Mutating a minibinder against a Defluviimonas Hpt domain

The target is an Hpt domain-containing protein from Defluviimonas, possibly one domain of it: MSDERIDKSALKRLIAVIGGAFEDFEELRDDYVSGAPDLVEALRTSGAEADWSAMRIAAHTLKSNARDFGATRLAQLCERLEHQCRDGSVDAPQQKIDEIAAEERASREALISVSANDVTGD

The starting design is a 70-residue minibinder: EESELEERIRERRRRVERYEEAFEEKVAEFAEEEEGDEDDEEDYPGSILIIFLLRRFKKAEEELEELEKQ

Backbone model:
Amino acid sequence: MSDERIDKSALKRLIAVIGGAFEDFEELRDDYVSGAPDLVEALRTSGAEADWSAMRIAAHTLKSNARDFGATRLAQLCERLEHQCRDGSVDAPQQKIDEIAAEERASREALISVSANDVTGD
Amino acid sequence: EESELEERIRERRRRVERYEEAFEEKVAEFAEEEEGDEDDEEDYPGSILIIFLLRRFKKAEEELEELEKQ
């Protein structure tokens, strides 16, 4: 379910790092939500061109952002793709990108529903 | 009054240090997963948290400087 997708411990660490204010977390979340689909599109473009260098960069960036926001499964999917890009051999890139796109969408929806209670120590 | 100003300056310095420390830690974490190729000029243009922390660090520095001018 939605809370399985988002690691609340990661979110609490995130808000502590940024100074503890939920309003600041909302700003970060808005930036993530607006940018994550663009990173998925970058994966699609690089996959269509077999540009593993560009794919690696997009996967690395999405992995890092997803990890910071507690989207652990999304981060794991991105990490696997990034690893294959570094090895120079990406198996079934369209399937992997489709999995990432679906998980990004689910994670984004779960993040939008996060309340102050979830991230301020209650 | 002087001790109140000193307290405010001390709190602002802690804020600057906190943001700087968080920024540097996240940059190192992000770069570590890039396998450390020195020929690549690692950059964090897409990292949401790194950009935010840098912005907050710079803002905190400006606020401290303004307070110290008083």

The site lies on the target's helices. A largely hydrophobic patch of L14, V17, I18, L28, Y32 and F69 is bordered by acidic D24, E27, D31 and D68. Beside it runs a more polar, basic stretch that includes R56, H60, K63, S64, N65, R67 and R86. The binder starts with its second helix on the patch, while its first helix and the connecting loop reach the polar stretch. Every structure and binding effect described here is computed, not measured. Each step mutates the best design so far, called the baseline.

Step 1 combines K26H in the first helix with L49N and R56H in the second. The predicted verdict is greatly reduced binding. In the baseline, binder K26 pairs with target D68 and hydrogen-bonds to S64, binder L49 rests on target L14 and D68, and binder R56 pairs with target D24. The variant cannot be placed reliably, so its contacts are unknown. Giving up positive charges and a hydrophobic side chain together is plausibly costly, but no single mutation can be blamed. The baseline stays.

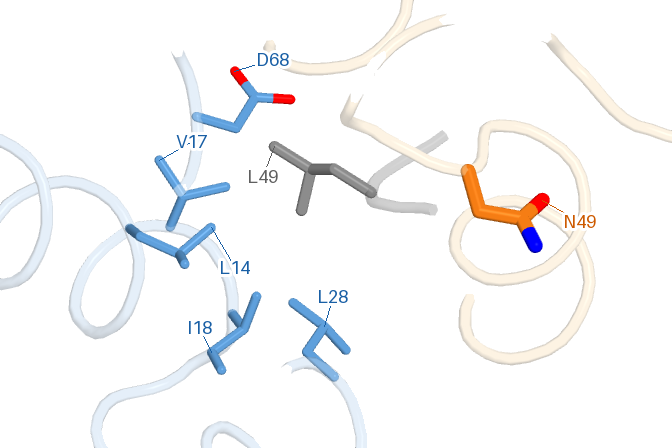
L49N, with the variant laid onto the earlier pose near target L14, V17, I18, L28 and D68; the old side chain is gray, the new one orange and target residues blue. These views use one predicted model apiece and draw its polar contacts as dashes; only those that persist from model to model count as bonds in the text.

Step 2 makes D39F and D43M in the loop, and against the baseline the pair is predicted to be stronger. Neither aspartate has a steady target contact, nor does F39, but M43 settles against target I57 and H60. A flexible nonpolar side chain suits that surface and may explain the gain, though the mutations are not tested apart. Both are carried forward.

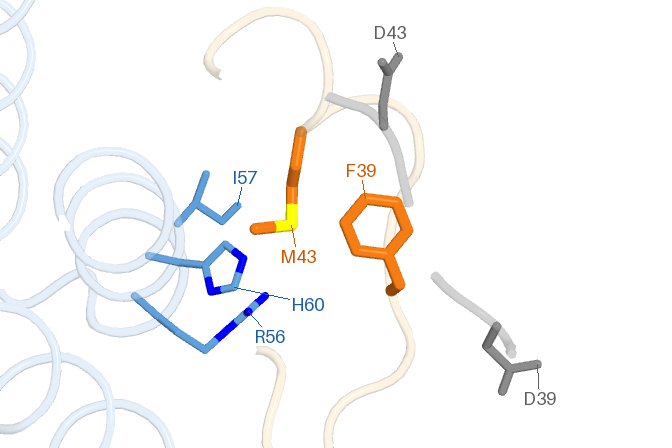
D43M and D39F, with target R56, I57 and H60.

In step 3, the modeled complex suggests that E34Q with D37A, both in the loop, leaves binding about the same. Binder E34 forms salt bridges with target R56 and R86 but also lies near the like-charged E82. Q34 keeps only the packing on target H60, so lost attraction and relieved repulsion may cancel. Position 37 goes from grazing target R86 to grazing target R56. Neither mutation is kept.

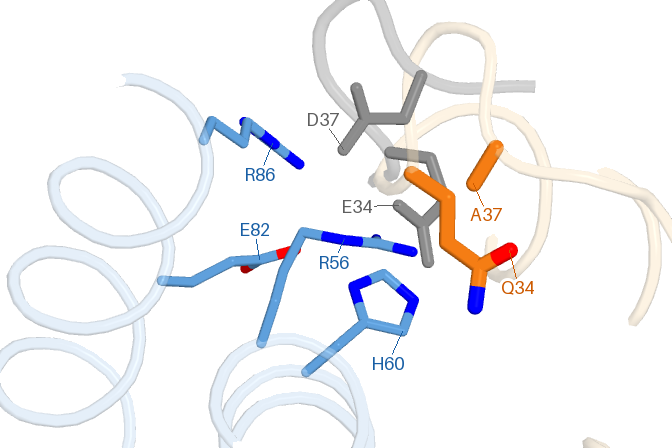
E34Q and D37A, with target R56, H60, E82 and R86.

Step 4 is E33I, at the end of the first helix, and the computed verdict is essentially unchanged binding. Binder E33 has a salt bridge to target R67 and a backbone hydrogen bond to R86, whereas I33 makes no lasting contact. Binder E34 also moves away from target R56 and E82. The contacts of E33 appear dispensable here, but the baseline keeps it.

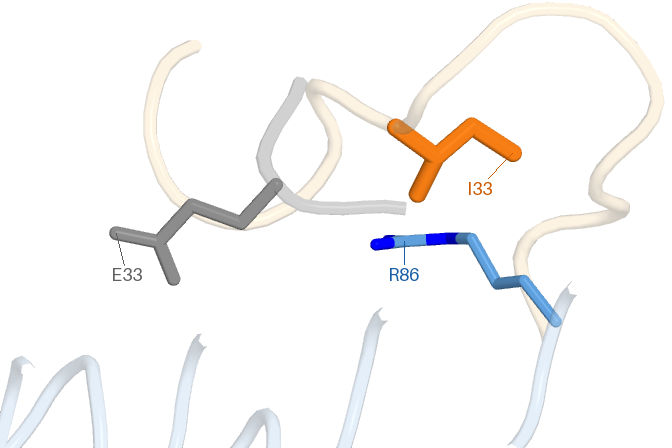
E33I, with the old binder laid onto the new pose, beside target R86.

Step 5, L53W in the second helix, is predicted to be equivalent to the baseline. The leucine lies on target V17, and the larger tryptophan reaches I18 too. Binder R55 gains a salt bridge to target D31, while binder F52 loses its packing on target D24. This part of the patch seems to accept extra bulk without rewarding it, and L53 stays.

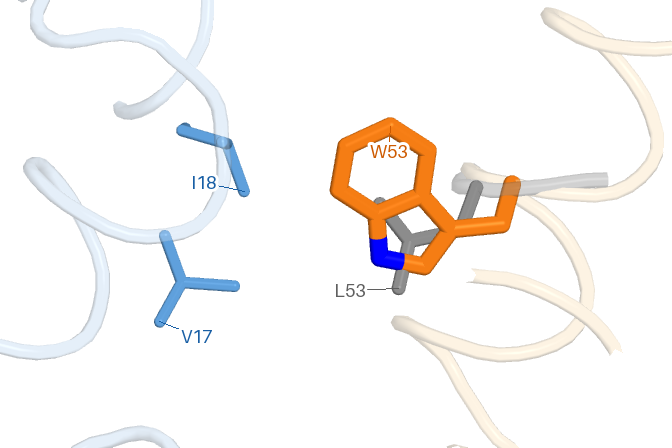
L53W, with target V17 and I18.

For step 6, the model suggests that E33D with R56Y loosens binding. The shorter D33 pairs with target K63 in place of R67 and loses the backbone bond to R86. Binder Y56 only brushes target D24 and E27, where the arginine had a salt bridge to D24. Since position 33 tolerated isoleucine, the lost positive charge is the likelier cause, though that is an inference. Both mutations are dropped.

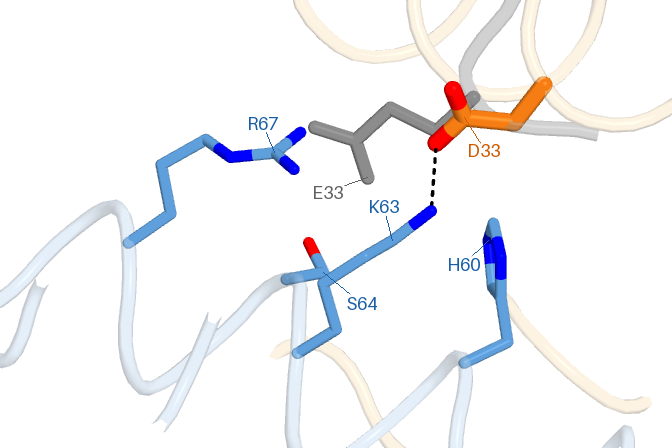
E33D, with target H60, K63, S64 and R67.

Step 7 brings D37H in the loop together with I48V and R56K in the second helix. The predicted verdict is improved binding. V48 keeps the isoleucine's packing on target L28, D31, Y32 and N65 and its backbone bond to N65, though it falls short of F69 in this model. K56 preserves the salt bridge to target D24, and H37 gives up a faint touch on R86. Nearby, binder F52 gains packing on target E27 and binder R55 pairs with target D31. The helix may sit better with the smaller valine, but the credit cannot be divided. All three enter the baseline.

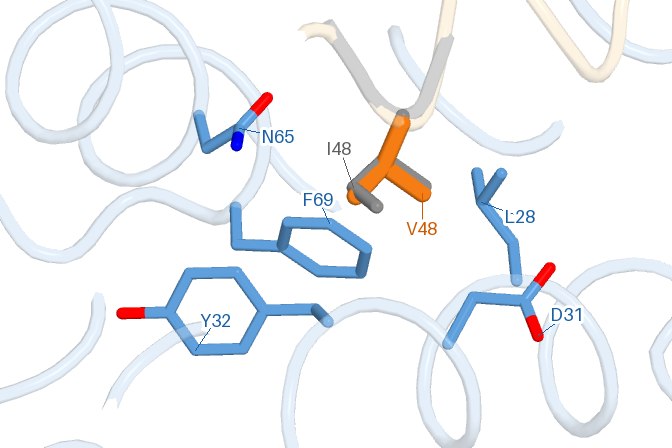
I48V, with target L28, D31, Y32, N65 and F69.

Step 8 sets G46V, in the loop, against the baseline, and it is predicted to be weaker. The glycine's backbone hydrogen-bonds to target N65. Valine loses that bond and merely skims T61, and a new hydrogen bond from binder H37 to target R86 does not compensate. A branched side chain probably hinders the close backbone approach that glycine allows. G46 is retained.

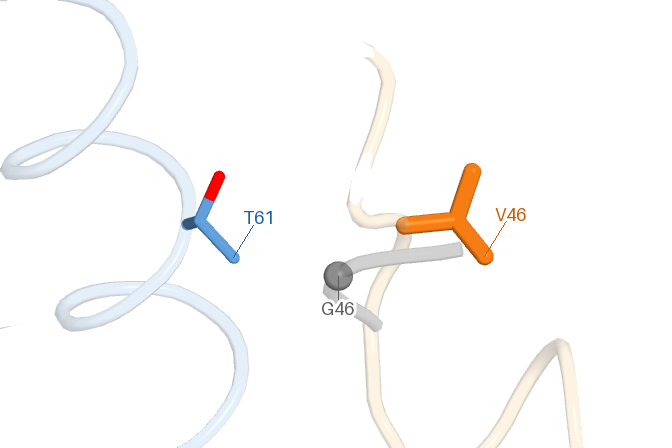
G46V, with target T61.

In step 9, the modeled complex suggests that E34N tightens binding. The asparagine replaces the salt bridge to target R56 with a hydrogen bond, still packs on H60, and avoids the repulsion from E82. The loop gains contacts too: binder E35 packs on target R86, and binder Y44 hydrogen-bonds to target R56 and packs on I57. Binder K26 and F30 lose their contacts with target S64, and F30 its backbone bond to H60. Glutamine also removed the charge in step 3, with no gain alongside D37A, so the shorter amide's fit may matter as well. N34 is carried forward.

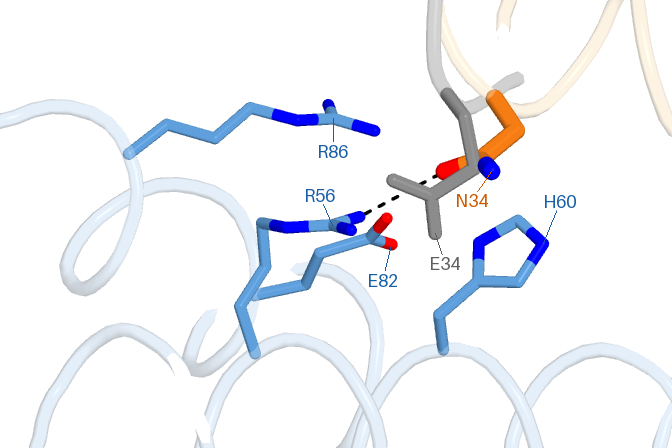
E34N, with target R56, H60, E82 and R86.

Step 10 is the loop mutation M43V, and the predicted verdict is binding about as before. Valine packs on target I57 just as methionine does, which suggests that a smaller nonpolar side chain is enough here. The baseline keeps M43.

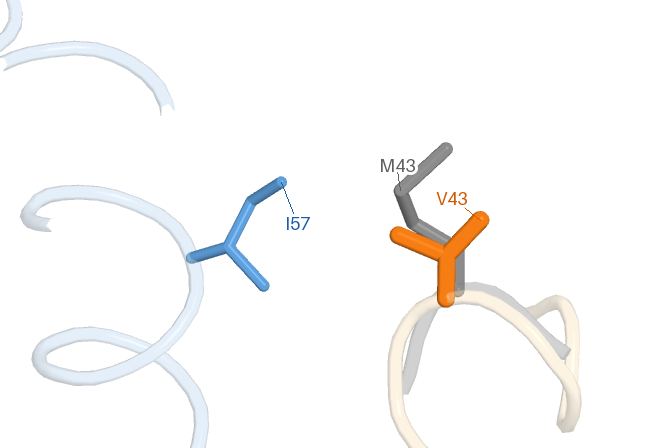
M43V, with target I57.

Step 11, Y44A in the loop, is computed to be far weaker than the baseline. The tyrosine hydrogen-bonds to target R56 and packs on I57, and alanine does neither. Binder K56 also loses a salt bridge that it makes to target E27 in the current baseline, although binder F30 regains packing on target S64. Y44 appears to anchor the loop, and it stays.

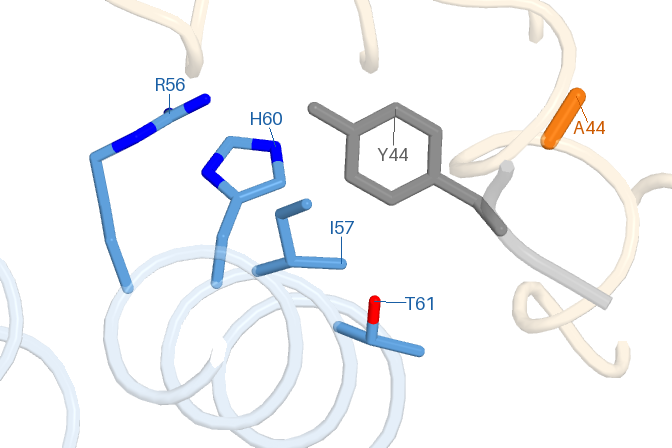
Y44A, with target R56, I57, H60 and T61.

In step 12, the model suggests that Y44L loosens binding. Leucine likewise finds no steady contact in place of the tyrosine's. Binder K26 and F30 recover the contacts given up in step 9, but binder V48, L49 and K56 lose baseline contacts with target F69, L28 and E27, respectively. The predicted loss is smaller than with alanine, yet hydrophobic bulk alone evidently cannot replace the ring and its hydroxyl. The mutation is discarded.

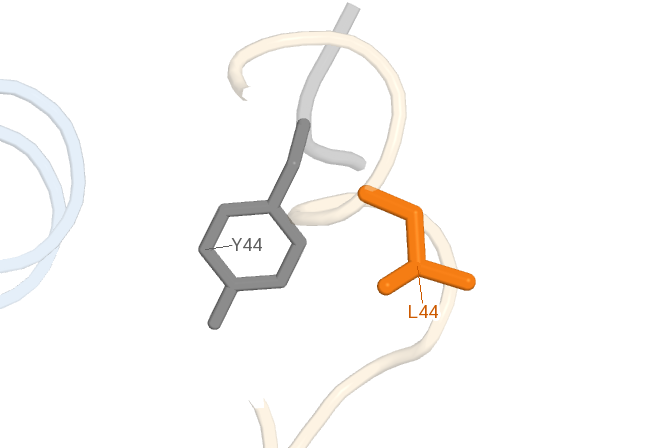
Y44L, with the old binder laid onto the new pose and no target residue close enough to draw.

Step 13 is A22D in the first helix, and the computed verdict is reduced binding. Both side chains make only marginal contact with target V17, so direct contacts explain little. A charge beside the hydrophobic patch may be unwelcome, and the salt bridge from binder K56 to target E27 disappears. A22 remains.

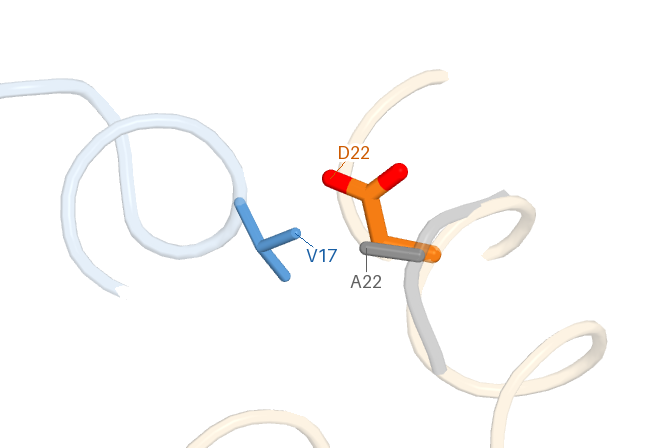
A22D, with target V17.

Step 14 pairs E35K with Y44A, both in the loop, and against the baseline it is predicted to be far weaker. Binder E35 packs on and pairs with target R86, whereas K35, now of the same charge as the arginine, holds no contact. A44 again loses target R56 and I57, and the second helix loses contacts with target L28 and E27. Y44A alone was already very costly, so this step cannot show what E35K does by itself. Neither is kept.

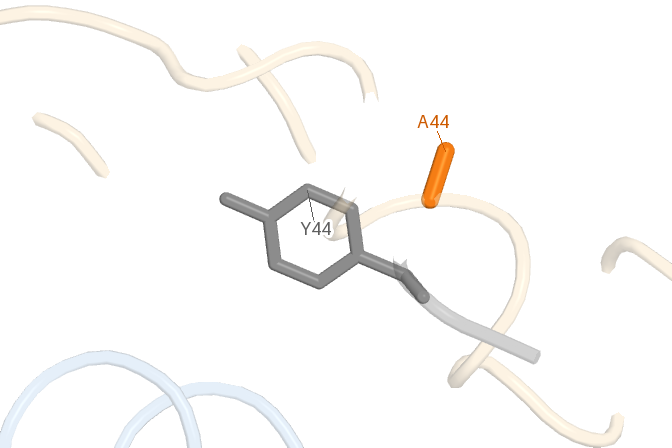
Y44A, with the old binder laid onto the new pose and no target residue within drawing range.

In step 15, the modeled complex suggests that K26I, in the first helix, loosens binding greatly. The lysine's salt bridge to target D68 gives way to isoleucine packing on V17. Binder Y19 gains a hydrogen bond to target D24, but binder F30 leaves target H60 and binder N34 loses its bond to target R56. The charge pair probably holds this helix in position, consistent with step 1, where K26 was also replaced. The baseline is unchanged.

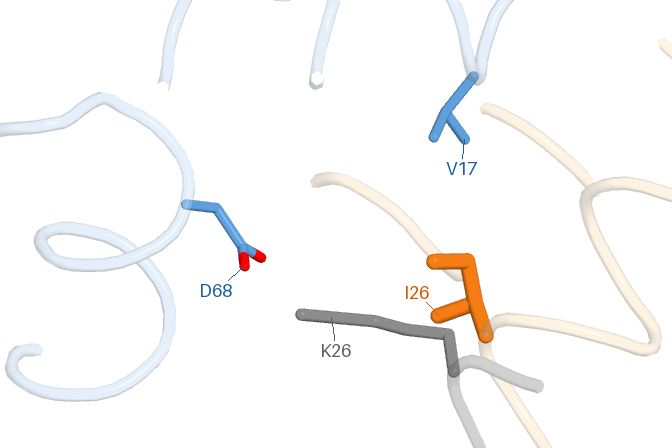
K26I, with target V17 and D68.

Step 16 is E35D in the loop, and the predicted verdict is improved binding. The shorter aspartate keeps the salt bridge to target R86 without packing against it. Along the first helix, binder Y19 gains packing on target I18, binder E29 pairs with target R67, and binder E33 packs on target H60. Binder F30 and N34 stop packing on H60, and binder M43 leaves target I57. The shorter link may seat the helix better, though with so many trades the cause is uncertain. D35 joins the baseline.

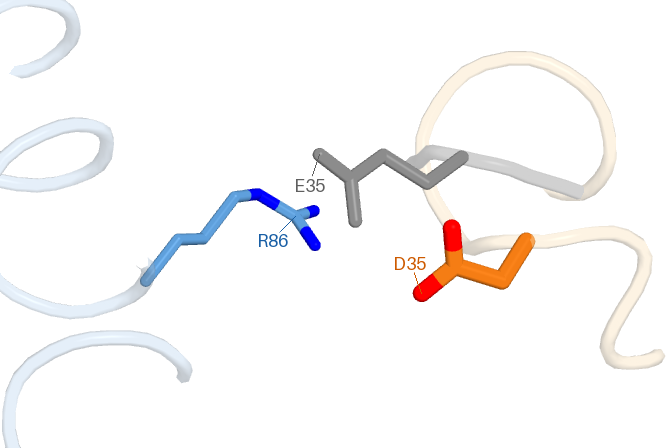
E35D, with target R86.

Step 17, F30V in the first helix, is predicted to be far weaker than the baseline. The phenylalanine now only grazes target H60, and valine grazes H60 and S64, so their own contacts do not explain the loss. The neighbors change more: binder E29 loses target R67, and binder E33 loses its H60 packing and its backbone bond to target R86. The ring may brace this end of the helix, which valine, a poorer helix former, might also unsettle. F30 stays.

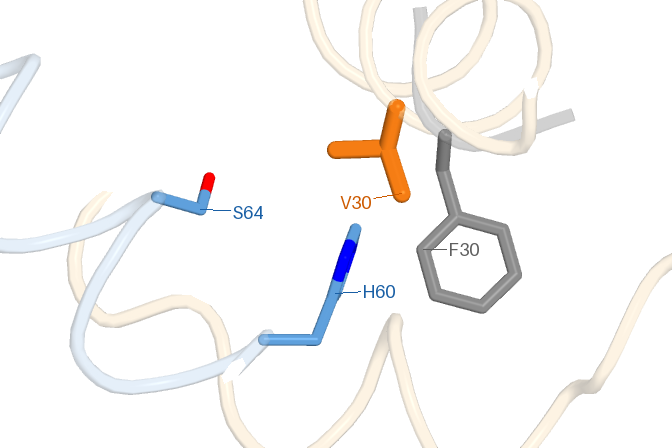
F30V, with target H60 and S64.

In step 18, the model suggests that F57H, in the binder's second helix, makes no real difference to binding. Neither side chain has a steady contact with the target, which fits a position outside the interface. The mutation is not adopted.

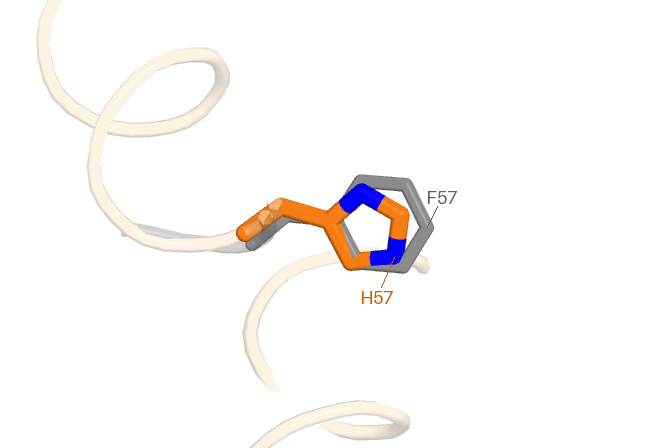
F57H, with no target residue near enough to be shown.

The best design comes from step 16 and carries E34N, E35D, D37H, D39F, D43M, I48V and R56K. Its interface is modeled with confidence, and it is predicted to bind far better than the starting design.

Its sequence is: EESELEERIRERRRRVERYEEAFEEKVAEFAEENDGHEFDEEMYPGSVLIIFLLRKFKKAEEELEELEKQ

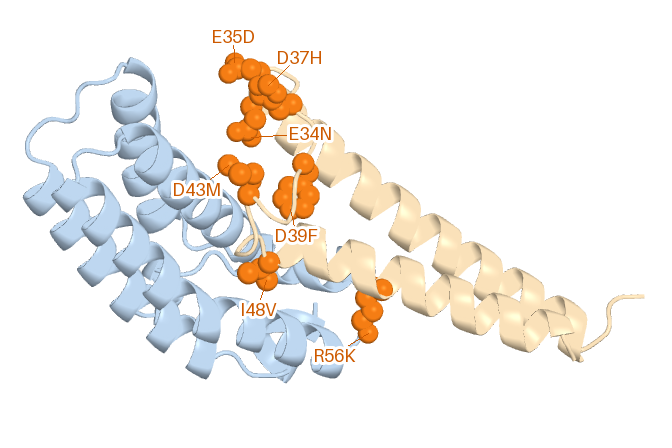
The whole final complex, with the target pale blue, the binder pale orange and the side chains that differ from the start as orange spheres.

The predictions favor a binder that covers the target's hydrophobic patch with nonpolar side chains and meets its acidic rim with positive ones. Binder V48, L49, F52 and L53 cover target L14, V17, I18, L28, Y32 and F69, with Y19 also on I18, and extra bulk at binder position 53 brings no gain. On the rim, the favored residues are lysine at binder position 26, facing target D68, and lysine or arginine at binder position 56, facing target D24.

On the polar side, the models favor glycine at binder position 46 for a backbone bond to target N65, and tyrosine at 44 against target R56, I57 and H60. Short polar side chains do best just after the first helix: binder N34 bonds to target R56 and H60, and binder D35 pairs with target R86. Binder positions 33, 43 and 57 tolerate the single substitutions tried.

The predictions weigh most heavily against replacing binder K26 with isoleucine, Y44 with alanine or F30 with valine, even though F30 hardly touches the target. They also disfavor leucine at binder position 44, valine at 46 and aspartate at 22.